User: This site on GspH, a type II secretion system protein from unclassified Nitrosomonadales, poses a mixed problem. Greasy F84, P85 and F88 lie near acidic E53 and D55, basic R56, and a polar loop around T98 and T99. One binder surface has to satisfy all of them. The starting pair is a target chain and a nanobody.

Target: MVIAGIMLGMVSFNAMPDDRQALQHDAQRIALLLQLARDEAIVRNRPIAFEAEADRYRFLLHDENTWQILKQDDLLREREFKRFPVTFSITPPLIGQTTPLRIIFGREPVDKPFVLTLAVGDAQAAIRADGIGHFTVE
Starting nanobody: EVQLVESGGGLVQPGGSLRLSCAASDYTIDLDLMGWYRQAPGKGREFVAAIDYNGRPFYADSVKGRFTISRDNSKNTVYLQMNSLRAEDTAVYYCAATERGGATFGYWGQGTQVTVSS

How does the nanobody meet that mixture?

Advisor: In the model, binder D32 hydrogen-bonds to target T99, while L33, F47 and F105 cover P85. Binder R56 pairs with the acids E53 and D55 but sits near the target's own R56. In CDR3, A103 makes a backbone hydrogen bond to T87. Both the structures and the verdicts on each mutant come from computation; nothing here is measured. Numbering runs sequentially along each chain.

User: Consider a triple mutant: L to I at position 33, Y to K at position 59 and G to A at position 102. What do those residues do beforehand?

Advisor: L33 in CDR1 packs against P85. Y59 in CDR2 only grazes F84, and G102 in CDR3 lies lightly against T87, F88 and S89. The mutant is far less likely to bind, by the model, so the starting design remains the incumbent. No reliable pose emerges, so there are no new contacts to read, and the three substitutions can't be told apart.

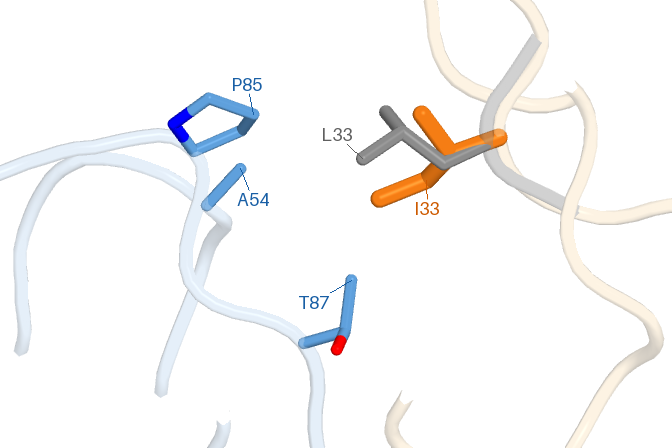
L to I at position 33, laid onto the earlier design's pose, with the old side chain gray, the new one orange and target residues A54, P85 and T87 blue. Throughout, dashed lines are the polar contacts of just the one model drawn; the text goes by what most predictions agree on, which may be fewer bonds.

User: Another triple: N to H at position 54, R to H at position 56, and G to L at position 101?

Advisor: N54 hydrogen-bonds to the backbone of T99, R56 holds its salt bridges to E53 and D55, and G101 sits loosely by F88, S89 and Q97. This mutant ranks far lower than the incumbent, which stays. Again the model settles on no dependable pose. Histidine is a weaker positive charge than arginine, but with three changes at once that can't be singled out as the cause.

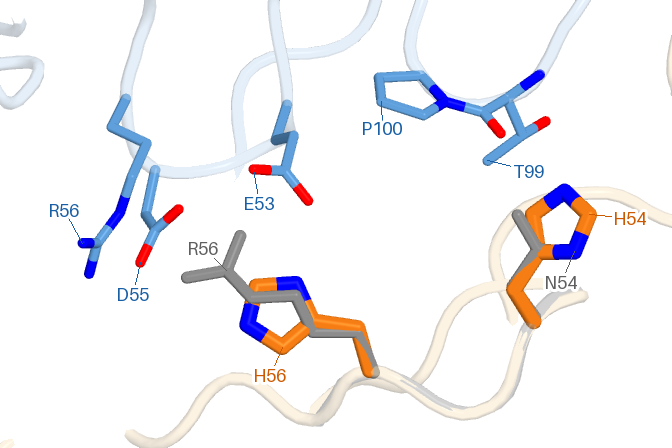
R to H at position 56 and N to H at position 54, laid onto the earlier pose near target residues E53, D55, R56, T99 and P100.

User: What about T to G at position 104, late in CDR3?

Advisor: T104 makes only light contact with T87, A119 and Q124. The substitution is predicted to bind more tightly, and the mutant becomes the incumbent. G104 now makes a backbone hydrogen bond to T87, replacing the one from A103, and F58 gains packing on F84. Binder R56 stops packing on target R56. Losing the side chain probably lets the backbone come closer here.

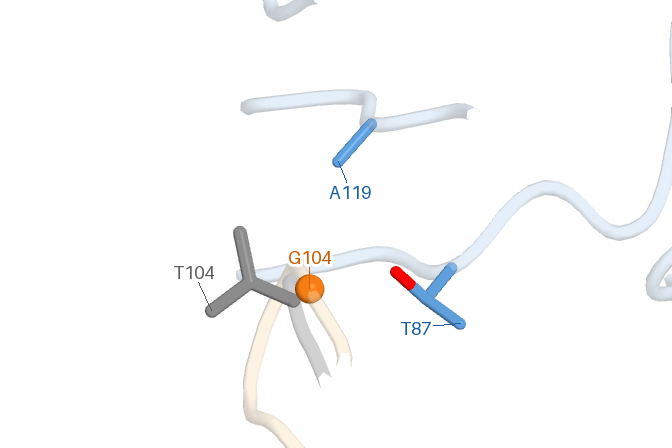
T to G at position 104, with the old binder laid onto the new pose, near target residues T87 and A119.

User: Now CDR1: D to S at position 32?

Advisor: D32 hydrogen-bonds to T99. Changing it is expected to reduce affinity sharply, so the incumbent holds. S32 has no lasting contact with the target. A50 gains packing on P85 and Y53 a hydrogen bond to the backbone of T99, yet neither makes up the loss. Serine is shorter than aspartate and uncharged, and either difference could matter.

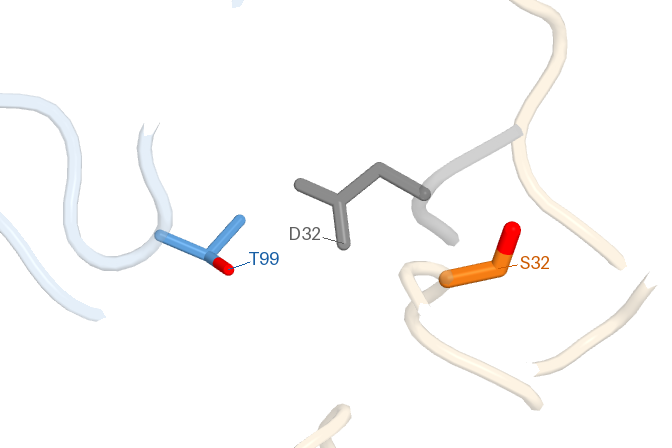
D to S at position 32, near target residue T99.

User: And L to I at position 33 by itself?

Advisor: In the incumbent, L33 packs on A54 and P85. The mutant ranks level with it, and the incumbent is kept. I33 touches A54, V86 and T87 only lightly, so the contact looks thinner without a predicted cost. That makes this substitution an unlikely sole culprit in the first triple, though the background differs.

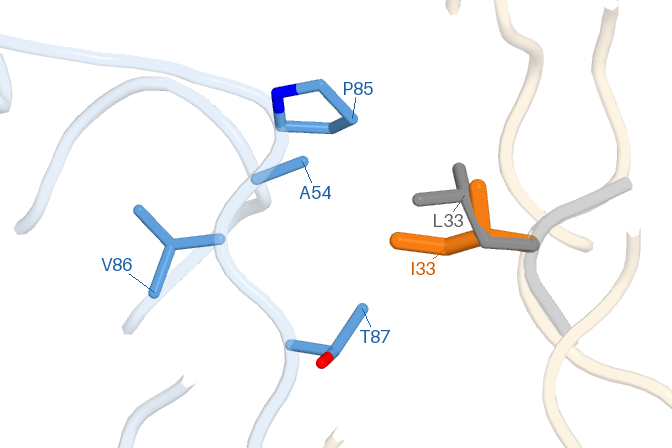
L to I at position 33, near target residues A54, P85, V86 and T87.

User: Back to position 32, this time D to Q. The side chain is longer but still polar. Does it keep hold of T99?

Advisor: It doesn't: the aspartate's hydrogen bond to T99 goes, and the mutant is much less likely to bind, by the model. The incumbent stays. Q32 finds no steady partner on the target. Since a shorter and a longer uncharged polar residue both fail, the negative charge is probably part of what position 32 supplies.

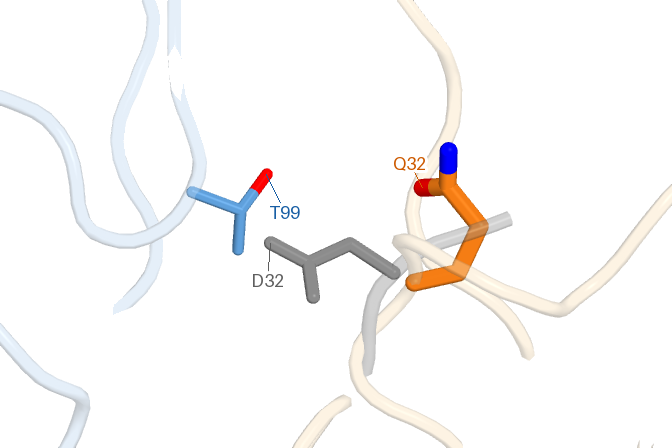
D to Q at position 32, near target residue T99.

User: G to K at position 104?

Advisor: G104 gives the backbone hydrogen bond to T87. With lysine there, the design is predicted to bind more weakly, and the incumbent is retained. The pose shifts: K104 only brushes T87, A119 and Q124, A103 takes over the backbone bond to T87, and A103 loses its packing on F88. A long side chain is probably too bulky for this spot.

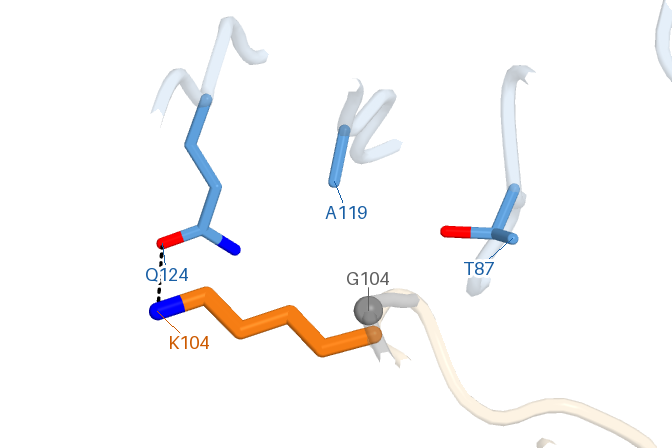
G to K at position 104, near target residues T87, A119 and Q124.

User: R to F at position 56, in CDR2?

Advisor: Binder R56 forms salt bridges with E53 and D55, with the target's R56 close by as a like charge. The phenylalanine mutant ranks lower, leaving the incumbent in place. F56 merely skims E53. D32 gains packing on T99, but F58 loses F84. An uncharged ring can't pair with the two acids, which likely outweighs relief from the neighboring arginine.

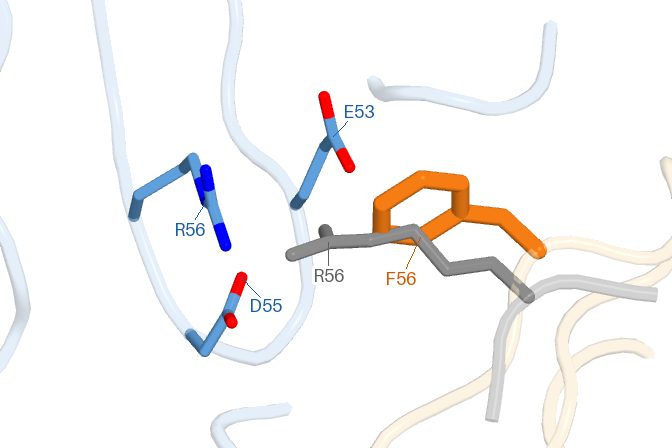
R to F at position 56, near target residues E53, D55 and R56.

User: A triple again: L to I at position 33, R to Q at position 100, and F to I at position 105?

Advisor: L33 packs on A54 and P85, R100 lies loosely along Q97, T98 and T99, and F105 packs on P85. Together the substitutions are expected to reduce affinity severely, so the incumbent survives. No trustworthy pose results. Position 33 alone is neutral in this same background, so suspicion falls on the other two, or on the combination.

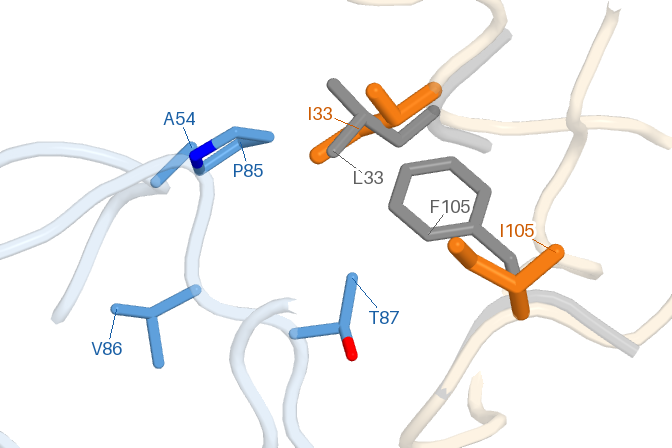
L to I at position 33 and F to I at position 105, near target residues A54, P85, V86 and T87.

User: R to K at position 56?

Advisor: The arginine has its salt bridges to E53 and D55, and the target's R56 nearby. Lysine here is more likely to bind, by the model, and this mutant becomes the incumbent. K56 keeps both salt bridges and adds packing on E53, while R100 gains packing on Q97. Like charges remain close, now R56 and R58, so the gain isn't relief from repulsion; the slimmer side chain may simply fit better against E53.

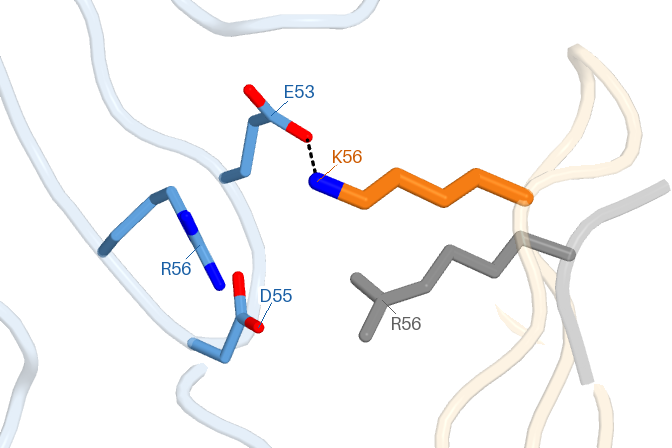
R to K at position 56, near target residues E53, D55 and R56.

User: Then D to I at position 30, F to Y at position 58 and R to Q at position 100, all together?

Advisor: D30 touches nothing steadily, F58 packs on A54, D55 and F84, and R100 packs on Q97. The triple mutant ranks higher and is the new incumbent. I30 still touches nothing, and Y58 keeps its partner's three contacts. Q100 hydrogen-bonds to the backbone of G96 and packs on G96 and T98. D32 adds packing on T98 and a hydrogen bond to the backbone of T99, L33 moves from A54 to T99, and D52 is no longer close to E53's like charge. The new contacts make Q100 a plausible contributor, but nothing isolates it.

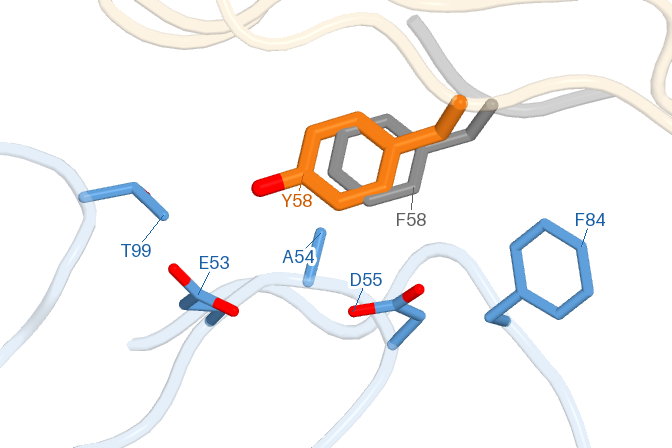
F to Y at position 58, near target residues E53, A54, D55, F84 and T99.

User: D to E at position 52 keeps the charge and adds length. What follows?

Advisor: D52 packs on T99, and so does E52. Even so, the mutant is predicted to bind more weakly, and the incumbent stands. Around it, L33 loses T99, Y53 loses T98, and N54 loses its hydrogen bond to the backbone of T99. The extra length probably disturbs this snug stretch of loop.

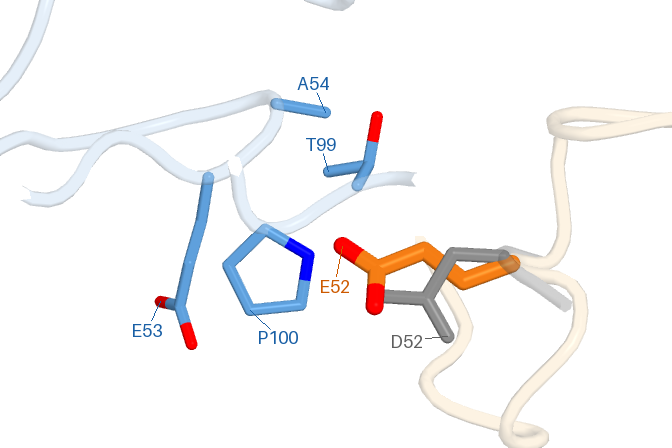
D to E at position 52, near target residues E53, A54, T99 and P100.

User: F to D at position 105?

Advisor: F105 packs on P85. Its replacement is expected to cut affinity heavily, and the incumbent is unchanged. D105 reaches no steady contact and the pose shifts: L33 leaves T99, K56 stops packing on E53, and A103 loses F88. A small charged side chain is a poor substitute for a greasy ring against proline.

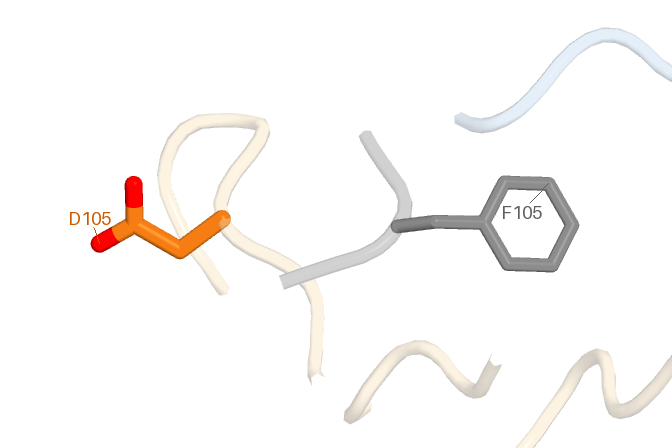
F to D at position 105, with the old binder laid onto the new pose and no target residue close enough to be drawn.

User: L to K at position 33, Y to G at position 58 and G to I at position 102, as one mutant?

Advisor: L33 packs on T99, Y58 covers A54, D55 and F84, and G102 rests lightly by T87, F88 and S89. The mutant ranks far below the incumbent, which is kept. The model gives no pose worth interpreting. Losing the ring at 58 removes a packing surface, but the blame can't be divided among the three.

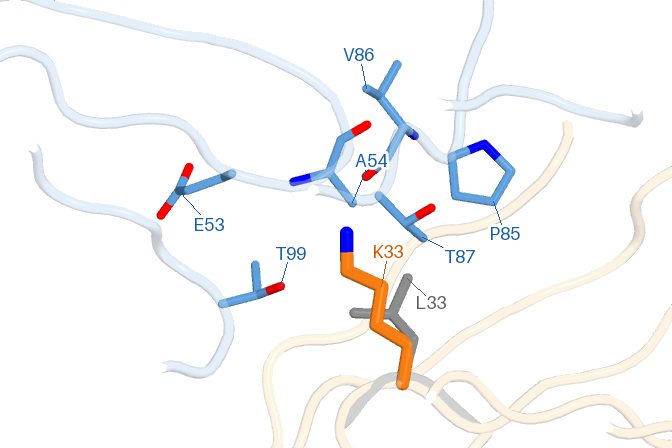
L to K at position 33, laid onto the earlier pose near target residues E53, A54, P85, V86, T87 and T99.

User: T to I at position 98, in the binder's CDR3?

Advisor: Binder T98 packs on target T87, and I98 does the same. The mutant is nonetheless less likely to bind, by the model, and the incumbent remains. Elsewhere, N54 loses its hydrogen bond to the backbone of T99, and G101 loses its backbone-to-backbone bond with Q97. The local contact doesn't explain the drop.

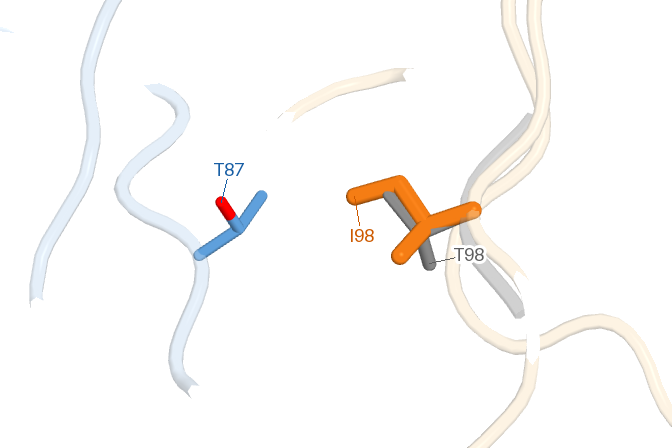
T to I at position 98, near target residue T87.

User: D to Y at position 32 brings in a large aromatic. How does it do?

Advisor: D32 now packs on T98 and T99 and hydrogen-bonds to both T99 itself and its backbone. Tyrosine is predicted to weaken binding, so the incumbent keeps its place. Y32 still packs on T99, but the hydrogen bonds go. L33 also loses T99, K56 its packing on E53, and Q100 its bond to the backbone of G96. Bulk appears not to replace the acid.

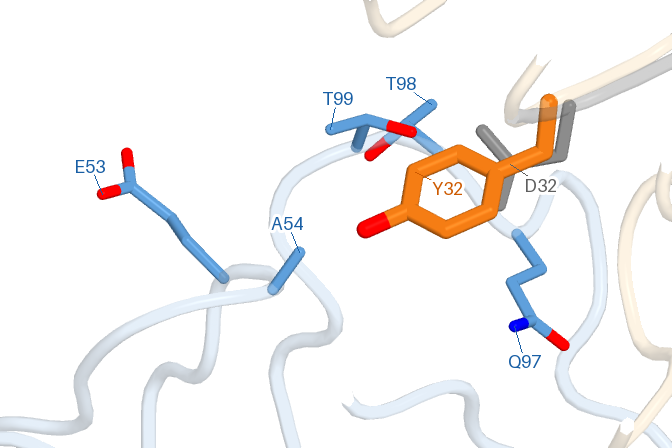
D to Y at position 32, near target residues E53, A54, Q97, T98 and T99.

User: L to V at position 33?

Advisor: L33 packs on T99. The valine mutant is expected to leave affinity about where it is, and the incumbent is retained. V33 packs on T87 and T99, and A50 gains P85. N54 and G101 lose the same two hydrogen bonds as in the isoleucine mutant at position 98, so those losses alone probably don't explain that drop.

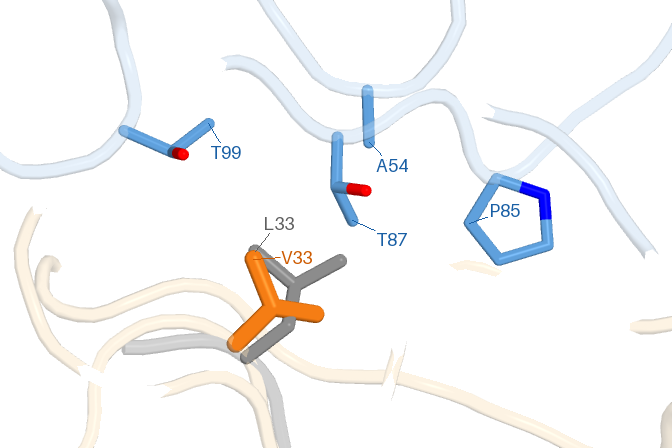
L to V at position 33, near target residues A54, P85, T87 and T99.

User: Y to F at position 59?

Advisor: Y59 just reaches F84, and F59 does likewise. The two designs rank about equally, and the incumbent stays. The tyrosine's hydroxyl seems to contribute little here.

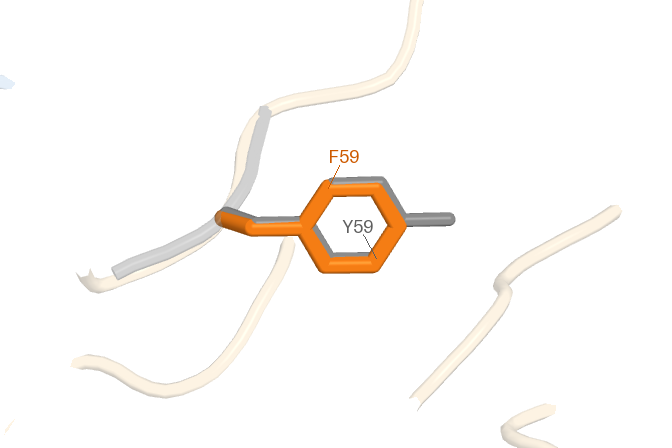
Y to F at position 59, with no target residue close enough to be drawn.

User: Where does that leave the design?

Advisor: The best is the incumbent carrying I30, K56, Y58, Q100 and G104. It is predicted to bind far more tightly than the start, though whether it really binds is unknown.

Final nanobody: EVQLVESGGGLVQPGGSLRLSCAASDYTIILDLMGWYRQAPGKGREFVAAIDYNGKPYYADSVKGRFTISRDNSKNTVYLQMNSLRAEDTAVYYCAATEQGGAGFGYWGQGTQVTVSS

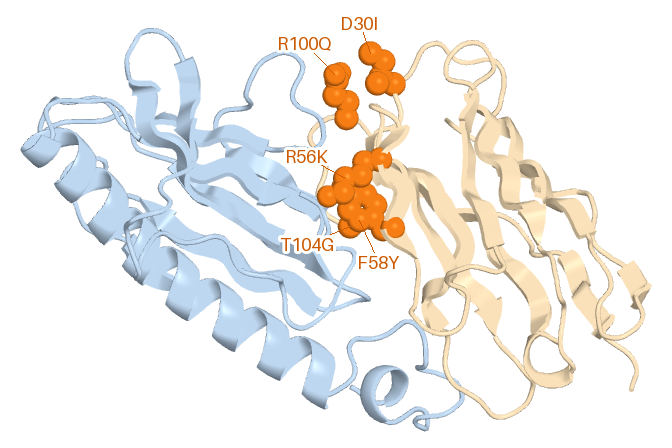
The whole final complex, with the target pale blue, the binder pale orange and the side chains that differ from the start as orange spheres.

User: So what does this target want from a binder?

Advisor: The predictions favor an acid at position 32, facing T98 and T99; serine, glutamine and tyrosine all rank lower. At position 52 they favor aspartate over the longer glutamate. Position 56 wants a positive charge for E53 and D55, with lysine ahead of arginine and phenylalanine behind both.

Position 105 favors an aromatic ring against P85 over an acid; isoleucine is tried only in a failed group. Position 104 favors glycine, with threonine and lysine both behind it. Position 98 favors threonine over isoleucine, for reasons the contacts leave unclear.

Position 33 tolerates leucine, isoleucine or valine, and position 59 tyrosine or phenylalanine. Glutamine at 100 and tyrosine at 58 look promising from their contacts, but they arrive together with isoleucine at 30, so their separate worth is open. The groups that alter G101 or G102 all fail, which is a reason for caution there, not proof. Above all, avoid giving up the charges at 32 and 56, putting an acid at 105, or adding bulk at 104.